# Refining a nanobody against a Porphyromonas macacae DUF4248 protein

The target is a DUF4248 domain-containing protein from Porphyromonas macacae. Its site combines an N-terminal loop, an acidic patch and hydrophobic side chains on helices near the C-terminus.

Target sequence: MEKASNRQYGPERAMLEFRAYTFKELAGTYFPKHDPRQASRNLNNLIKSDSELHNVLRSHGWKPGRRLLTPLQVSVIGQYLGRPEEFFEIFGQ

Starting nanobody: DVQLQESGGGLVQAGGSLRLSCAASGSGFIILNAGWWRQAPGKEREFVARILGGGYTELADSVKGRFTISIDSAENTLALQMNRLKPEDTAVYYCFAFRRGEYWGQGTQVTVSS

Modelled complex:
Amino acid sequence: MEKASNRQYGPERAMLEFRAYTFKELAGTYFPKHDPRQASRNLNNLIKSDSELHNVLRSHGWKPGRRLLTPLQVSVIGQYLGRPEEFFEIFGQ
Amino acid sequence: DVQLQESGGGLVQAGGSLRLSCAASGSGFIILNAGWWRQAPGKEREFVARILGGGYTELADSVKGRFTISIDSAENTLALQMNRLKPEDTAVYYCFAFRRGEYWGQGTQVTVSS
């Protein structure tokens, strides 16, 4: 079976909903099979491990431990990690 | 432009080991979220293993205990250590990385003879 090779996430790709999320809510969409605390830890670790993503989020007012994410912060996360369903398909489908 | 290149495939007897490597070419691309998929002739592609930033790893049930996935951050390479290989592990193995887009290698053949 053939896979699309060397494709970048383009600007016309569907993003997460443009709205605020709680961090726990967003983490749950990326890690639906983990309990909420583990999902939040996983998402936090993903953000911190990618210094470019971390820096861009901070420039939009994000800090580790914040409960709420603004719509722009959610959009940035989606740009780097992809939509939750896309993320899951790539690594688990 | 980012390109992924696999190496380390080949022919091995059942019970043997192989180590696959995947390197990214292209300025500035760092392997952080990556994995391996494989496809045997006549079969659908299947997930083998993944590793995410922060050290989260997951392996398919069929390879747990035999395969190990890792990133060498100094060399910016993804690796798959395959031990106790079985004929059913025969497939083309593809490395994959994701960071603001998905990137796939061209594949490397692994053949396990009985």

The structures and binding effects described here, however plausible, are predictions rather than measurements. Numbering is sequential along each chain, not by an antibody scheme. Each variant is made from and compared with the current lead, the best design so far.

## Ile30Thr + Leu32Tyr

The pair under evaluation is Ile30Thr + Leu32Tyr, and the result is a looser predicted binder than the starting design. In CDR1, Leu32 rests against target Asp50, while Ile30 has no steady partner. The variant cannot be placed reliably, so contacts do not reveal which substitution is responsible.

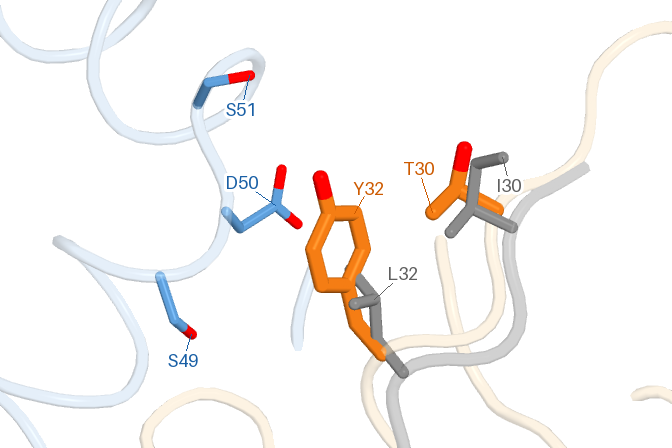
Ile30Thr + Leu32Tyr, with old side chains gray, new ones orange, and target Ser49, Asp50 and Ser51 blue. The close-ups each come from a single predicted structure, whose polar contacts are dashed; the discussion ignores those that don't recur across predictions.

## Phe96Tyr

Swap in Phe96Tyr and the nanobody is predicted to bind much like the current lead. Either ring at this CDR3 position lies against target Ile90 and Phe91. Framework Trp37 loses its hydrogen bond to the target Ile90 backbone, and Trp104 leaves target Ala4, at no evident net cost. Phe96 stays.

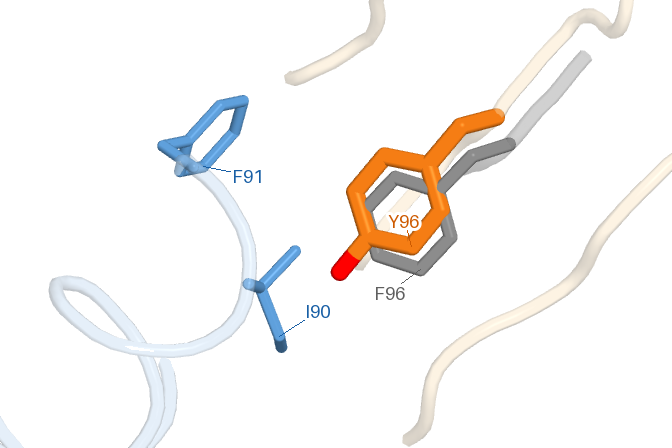
Phe96Tyr beside target Ile90 and Phe91.

## Phe98Thr + Arg99Pro

As a result of Phe98Thr + Arg99Pro, predicted affinity decreases sharply. In the lead's CDR3, Phe98 covers target Leu81, Gly82 and Phe91, and Arg99 forms salt bridges with target Asp50 and Glu52. No dependable binding mode emerges. Losing the ring, losing the charge or constraining the loop with proline could each contribute.

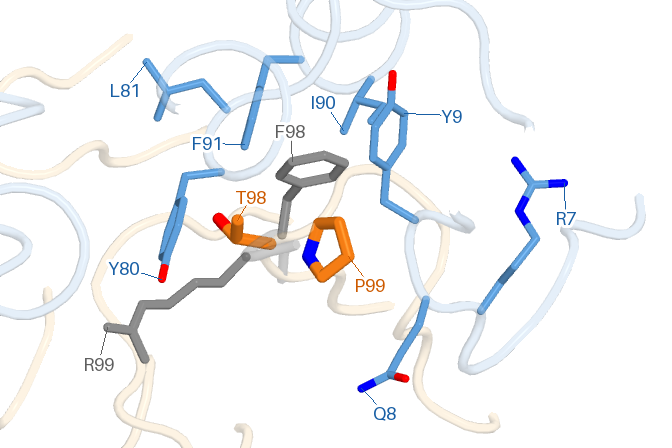
Phe98Thr + Arg99Pro laid onto the earlier pose, with target Tyr9, Tyr80, Leu81, Ile90 and Phe91.

## Gly35Met + Arg100Lys

In the Gly35Met + Arg100Lys variant, the modelled hold on the target is stronger. Gly35 in CDR1 only grazes target Phe91, whereas methionine packs against target Ile90. Lys100 in CDR3 preserves arginine's salt bridge to target Glu52 and backbone hydrogen bonds to target Tyr9 and Tyr80.

Binder Glu102 gains packing and a hydrogen bond with target Tyr9, while binder Trp37 loses its hydrogen bond. Added hydrophobic contact may help, though neither substitution is tested alone. Both are carried forward.

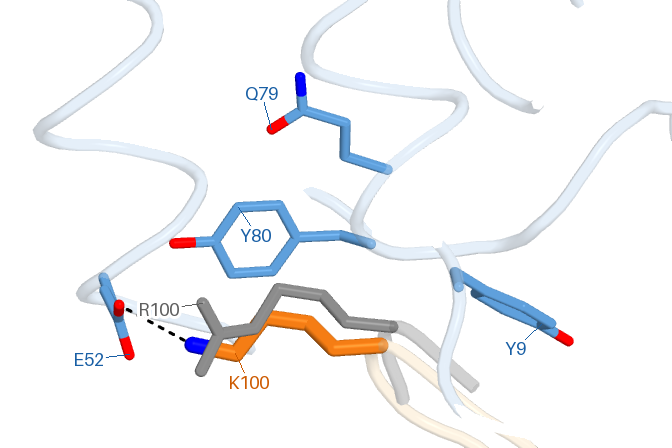
Arg100Lys with target Tyr9, Glu52, Gln79 and Tyr80.

## Gly53Phe + Glu58Leu

Here Gly53Phe + Glu58Leu is evaluated, and it gives a far looser predicted binder. In CDR2, Gly53 sits just within reach of target Asn45, Leu46 and Ser49, and Glu58 makes no lasting contact. A phenyl ring may crowd that helix, but without a trustworthy model of the complex this remains a guess.

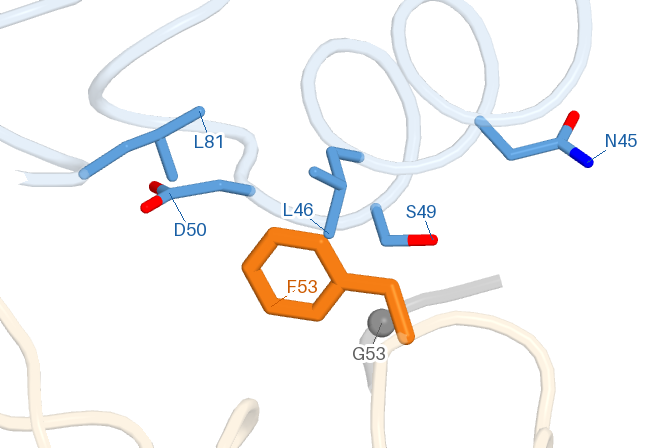
Gly53Phe near target Asn45, Leu46 and Ser49.

## Leu52Ile + Glu102Ile

Introduce Leu52Ile + Glu102Ile and the nanobody ends up a weaker predicted binder. Leu52 in CDR2 reaches target Phe31, Leu46, Phe87 and Phe91; isoleucine, which branches nearer the backbone, keeps only Phe91. In CDR3, Ile102 retains the backbone hydrogen bond to target Arg7 but gives up glutamate's salt bridge to it and hydrogen bond to target Tyr9. Either substitution could explain the decline.

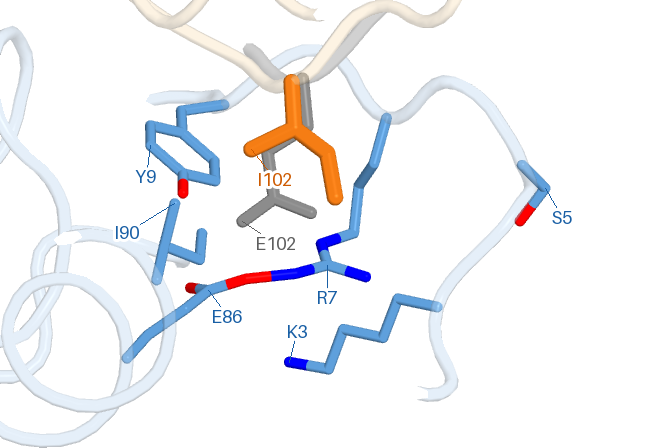
Glu102Ile with target Arg7, Tyr9, Glu86 and Ile90.

## Gly55Asp

With Gly55Asp, computed affinity roughly holds. Gly55 in CDR2 has no stable partner, and aspartate merely brushes target His34, Gln38 and Asn42. The nanobody shifts, losing backbone hydrogen bonds to target Arg7 and Tyr9, yet shows no clear penalty. The current lead stays.

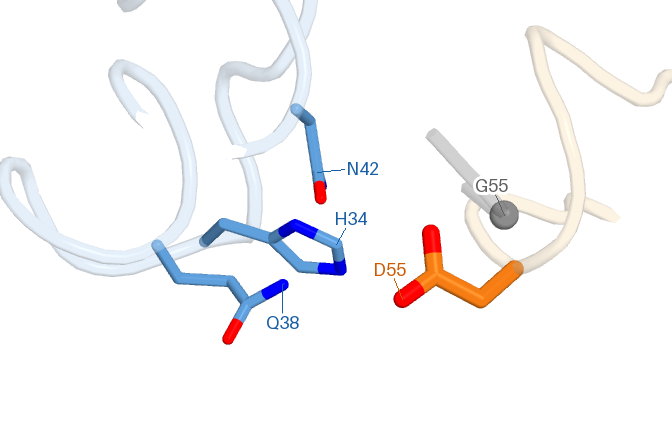
Gly55Asp, the old binder laid onto the new pose, with target His34, Gln38 and Asn42.

## Gly55Asp + Tyr56Ser

In the Gly55Asp + Tyr56Ser variant, the predicted grip is stronger. Tyr56 in CDR2 only skims target His34, neither new residue makes steady contact, and binder Leu52 loses target Phe31 and Leu46. These contacts do not explain the gain. Since Gly55Asp alone changes little, Tyr56Ser appears to matter, by itself or together with the aspartate. Both join the lead.

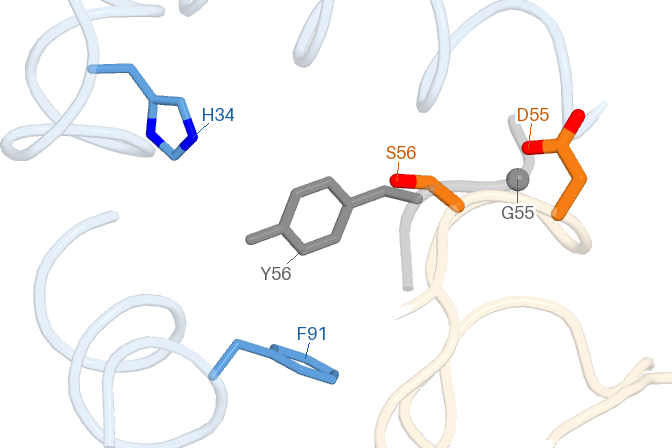
Gly55Asp + Tyr56Ser with target His34 and Phe91.

## Phe98Tyr + Lys100Met

The variant under test is Phe98Tyr + Lys100Met, and it is predicted to bind more tightly. As the pose shifts, Tyr98 keeps target Leu81, Ile90 and Phe91, trading Tyr9 and Phe87 for Gly82. Met100 gives up the salt bridge to target Glu52 and the backbone bond to Tyr9, but lies along target Gln79 and Tyr80, still bonded to the latter's backbone.

Binder Phe96 gains target Phe91 and binder Arg99 gains target Tyr80, while binder Glu102 loses its bonds to target Arg7. Packing may outweigh the lost polar contacts. The pair is carried forward.

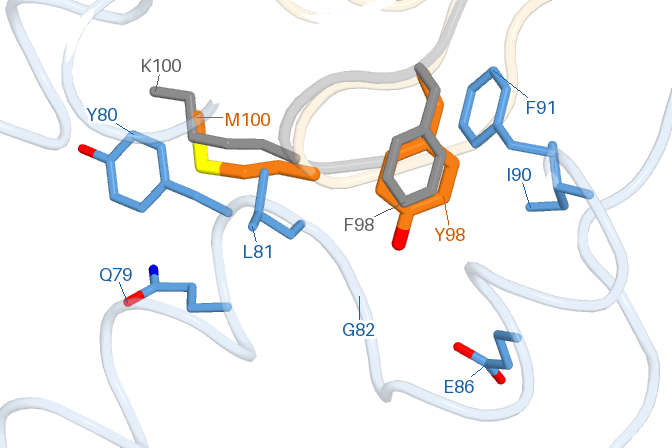
Phe98Tyr + Lys100Met with target Gln79, Tyr80, Leu81, Ile90 and Phe91.

## Tyr98Ile + Gly101Ser

Swap in Tyr98Ile + Gly101Ser and predicted binding becomes much weaker, with no convincing placement on the target. Isoleucine removes the ring that spans target Leu81, Ile90 and Phe91. Gly101 has no regular contact, but its flexibility may help CDR3 turn. The two effects cannot be separated.

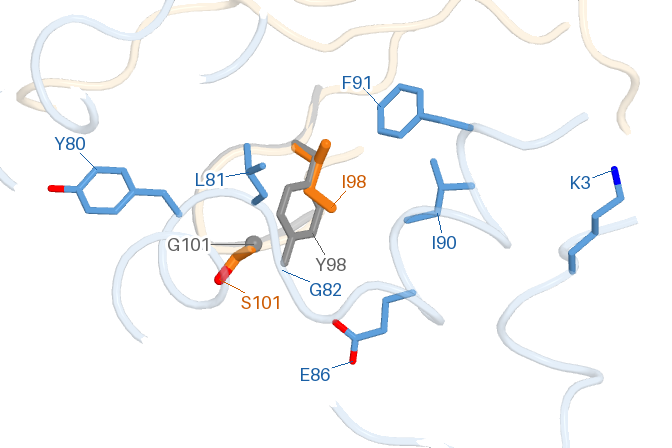
Tyr98Ile + Gly101Ser with target Leu81, Gly82, Ile90 and Phe91.

## Leu32Ser

As a result of Leu32Ser, predicted affinity increases. Leucine touches target Ser49 and Asp50, and serine keeps only Ser49. The nanobody resettles: its Ile30 meets target Asp50, and its Tyr98 gains target Tyr9 and a hydrogen bond to the target Leu81 backbone, although some contact with target Phe91 is lost. A small polar residue probably suits this polar edge and leaves room for the shift. This becomes the current lead.

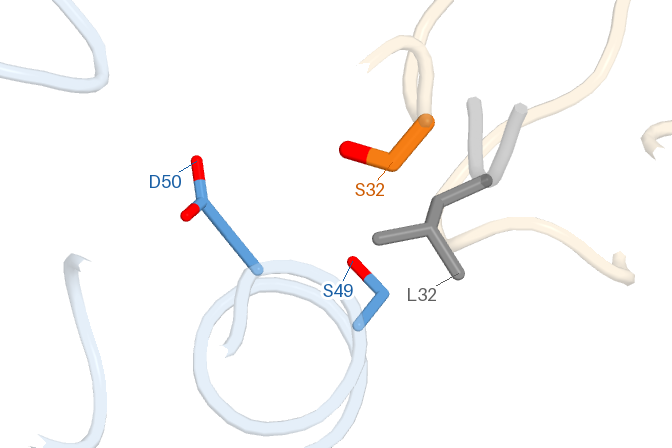
Leu32Ser beside target Ser49 and Asp50.

## Met100Asp

In the Met100Asp variant, the computed hold is far weaker. Methionine leans on target Tyr80 while its backbone pairs with target Tyr9 and Tyr80. The variant's position is uncertain, but a short carboxylate would cover the ring poorly and could repel nearby target Glu52.

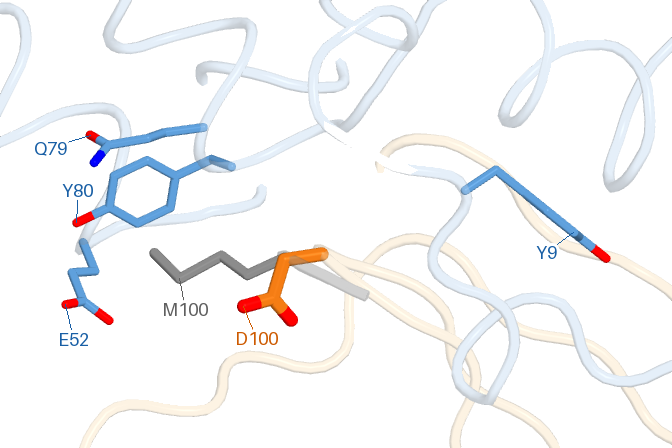
Met100Asp with target Tyr9, Glu52, Gln79 and Tyr80.

## Glu102Ile

Now Glu102Ile is evaluated alone, and the result is a looser predicted binder. Isoleucine preserves the backbone bond to target Arg7 and packing against target Arg7 and Ile90, but loses both packing and hydrogen bonding with target Tyr9. Glutamate's polar tip therefore seems useful, which may also account for part of the Leu52Ile + Glu102Ile result.

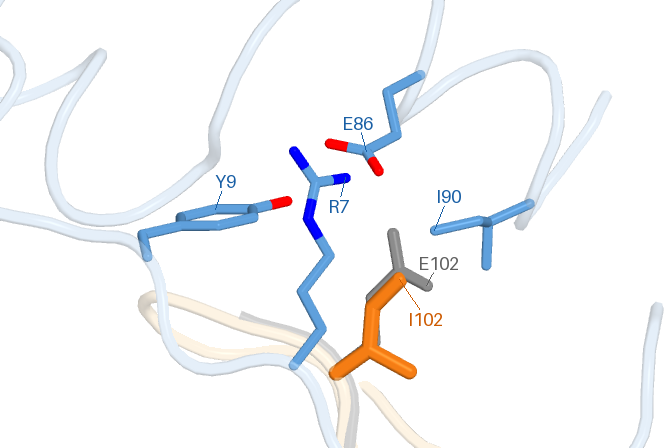
Glu102Ile among target Arg7, Tyr9, Glu86 and Ile90.

## Arg50Phe + Phe96Leu

Put in Arg50Phe + Phe96Leu and the nanobody is expected to bind much more weakly. Arg50 in CDR2 lightly touches target Phe91 and Gln93, and Phe96 sits against target Ile90. Leucine may fill that space less well, or phenylalanine may fit poorly at 50; no reliable complex is available to decide.

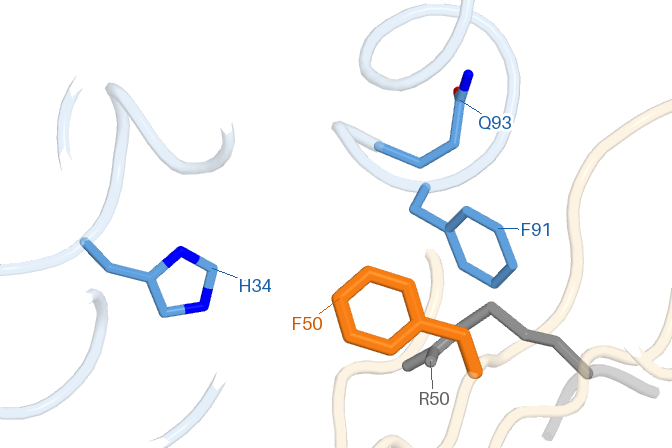
Arg50Phe with target His34, Phe91 and Gln93.

## Phe96Tyr + Arg99Asn

Following Phe96Tyr + Arg99Asn, predicted affinity falls steeply, and the binding mode is unresolved. Short, neutral asparagine cannot reproduce arginine's salt bridges to target Asp50 and Glu52. Phe96Tyr, next to target Ile90, is tolerated in the starting design, so Arg99Asn is the likelier cause, though the lead has since changed.

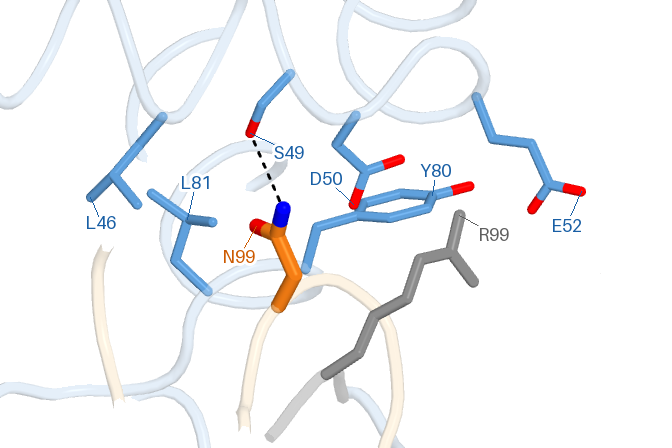
Arg99Asn with target Asp50, Glu52 and Tyr80.

## Gly28Leu + Arg50Asn

In the Gly28Leu + Arg50Asn variant, the modelled hold is much weaker. Gly28 in CDR1 grazes target Glu52, whereas leucine finds no steady partner. The nanobody adopts a different pose, with position 50 faintly touching target Arg13 and Phe87 instead of Phe91 and Gln93. Such light contacts hardly explain so large a loss.

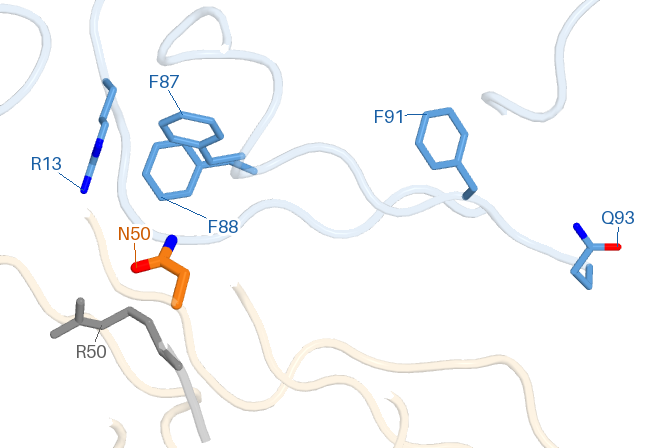
Arg50Asn with target Arg13, Phe87, Phe91 and Gln93.

## Met100Glu

The substitution examined is Met100Glu, and it yields a far looser predicted binder. Glutamate still lies against target Tyr80 and bonds to its backbone. Elsewhere, binder Leu52 leaves target Phe87, binder Tyr98 leaves target Tyr9, and binder Glu102 loses its backbone bond to target Arg7. Since both acids fare badly where arginine, lysine and methionine are accepted, repulsion from target Glu52 is a plausible cause.

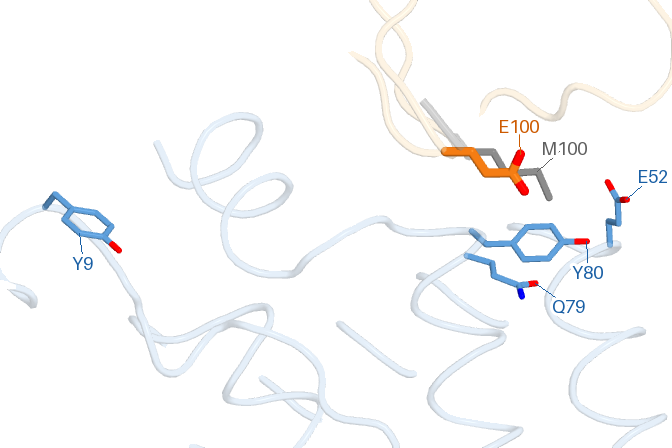
Met100Glu with target Tyr9, Glu52, Gln79 and Tyr80.

## Ser32Ile + Gly101Leu

Swap in Ser32Ile + Gly101Leu and the nanobody ends up a much weaker predicted binder, without a well-defined pose. Ser32 rests on target Ser49, and Gly101 now skims target Arg7, Gln8 and Tyr9. Hydrophobic bulk could crowd either spot.

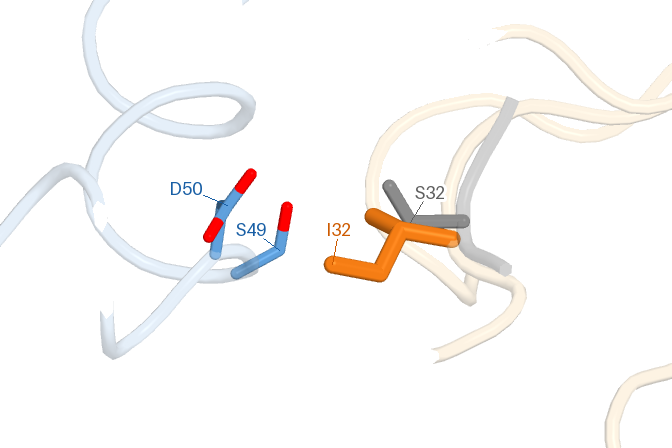
Ser32Ile beside target Ser49 and Asp50.

## The resulting design

The best design carries Leu32Ser + Gly35Met + Gly55Asp + Tyr56Ser + Phe98Tyr + Arg100Met. Its interface is confidently modelled, and it is predicted to bind far better than the starting nanobody.

Final sequence: DVQLQESGGGLVQAGGSLRLSCAASGSGFIISNAMWWRQAPGKEREFVARILGGDSTELADSVKGRFTISIDSAENTLALQMNRLKPEDTAVYYCFAYRMGEYWGQGTQVTVSS

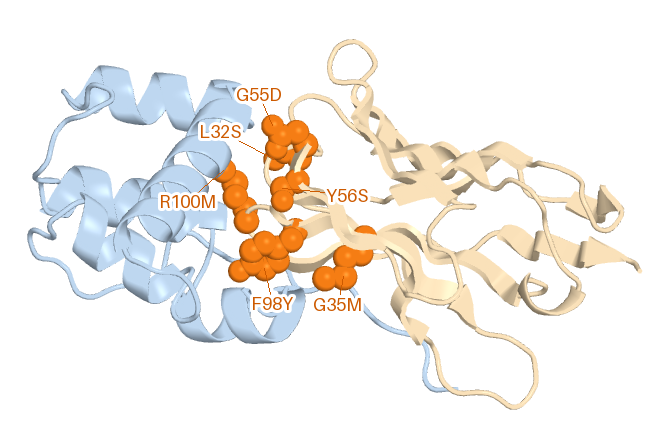
The whole final complex, with the target pale blue, the binder pale orange and side chains that differ from the start as orange spheres.

## What this target wants from a binder

The predictions favor an interface carried by CDR3. Aromatic rings at binder positions 96 and 98, supported by Met35 and Leu52, cover the hydrophobic surface around target Ile90 and Phe91. Binder Arg99 complements target Asp50 and Glu52. Position 100 suits a long, non-acidic side chain against target Tyr80, and glutamate at 102 supplies a hydrogen bond to target Tyr9. Backbone hydrogen bonds from binder positions 100, 102 and 104 secure the target's N-terminal loop. At the edges, the models prefer serine at 32 and the Asp55 and Ser56 pair.

The predictions argue most clearly against an acid at binder position 100, and also against isoleucine at 102. Less directly, because the evidence comes from paired substitutions, they discourage removing the ring at 98, replacing Arg50 or Arg99, and enlarging Gly53 or Gly101.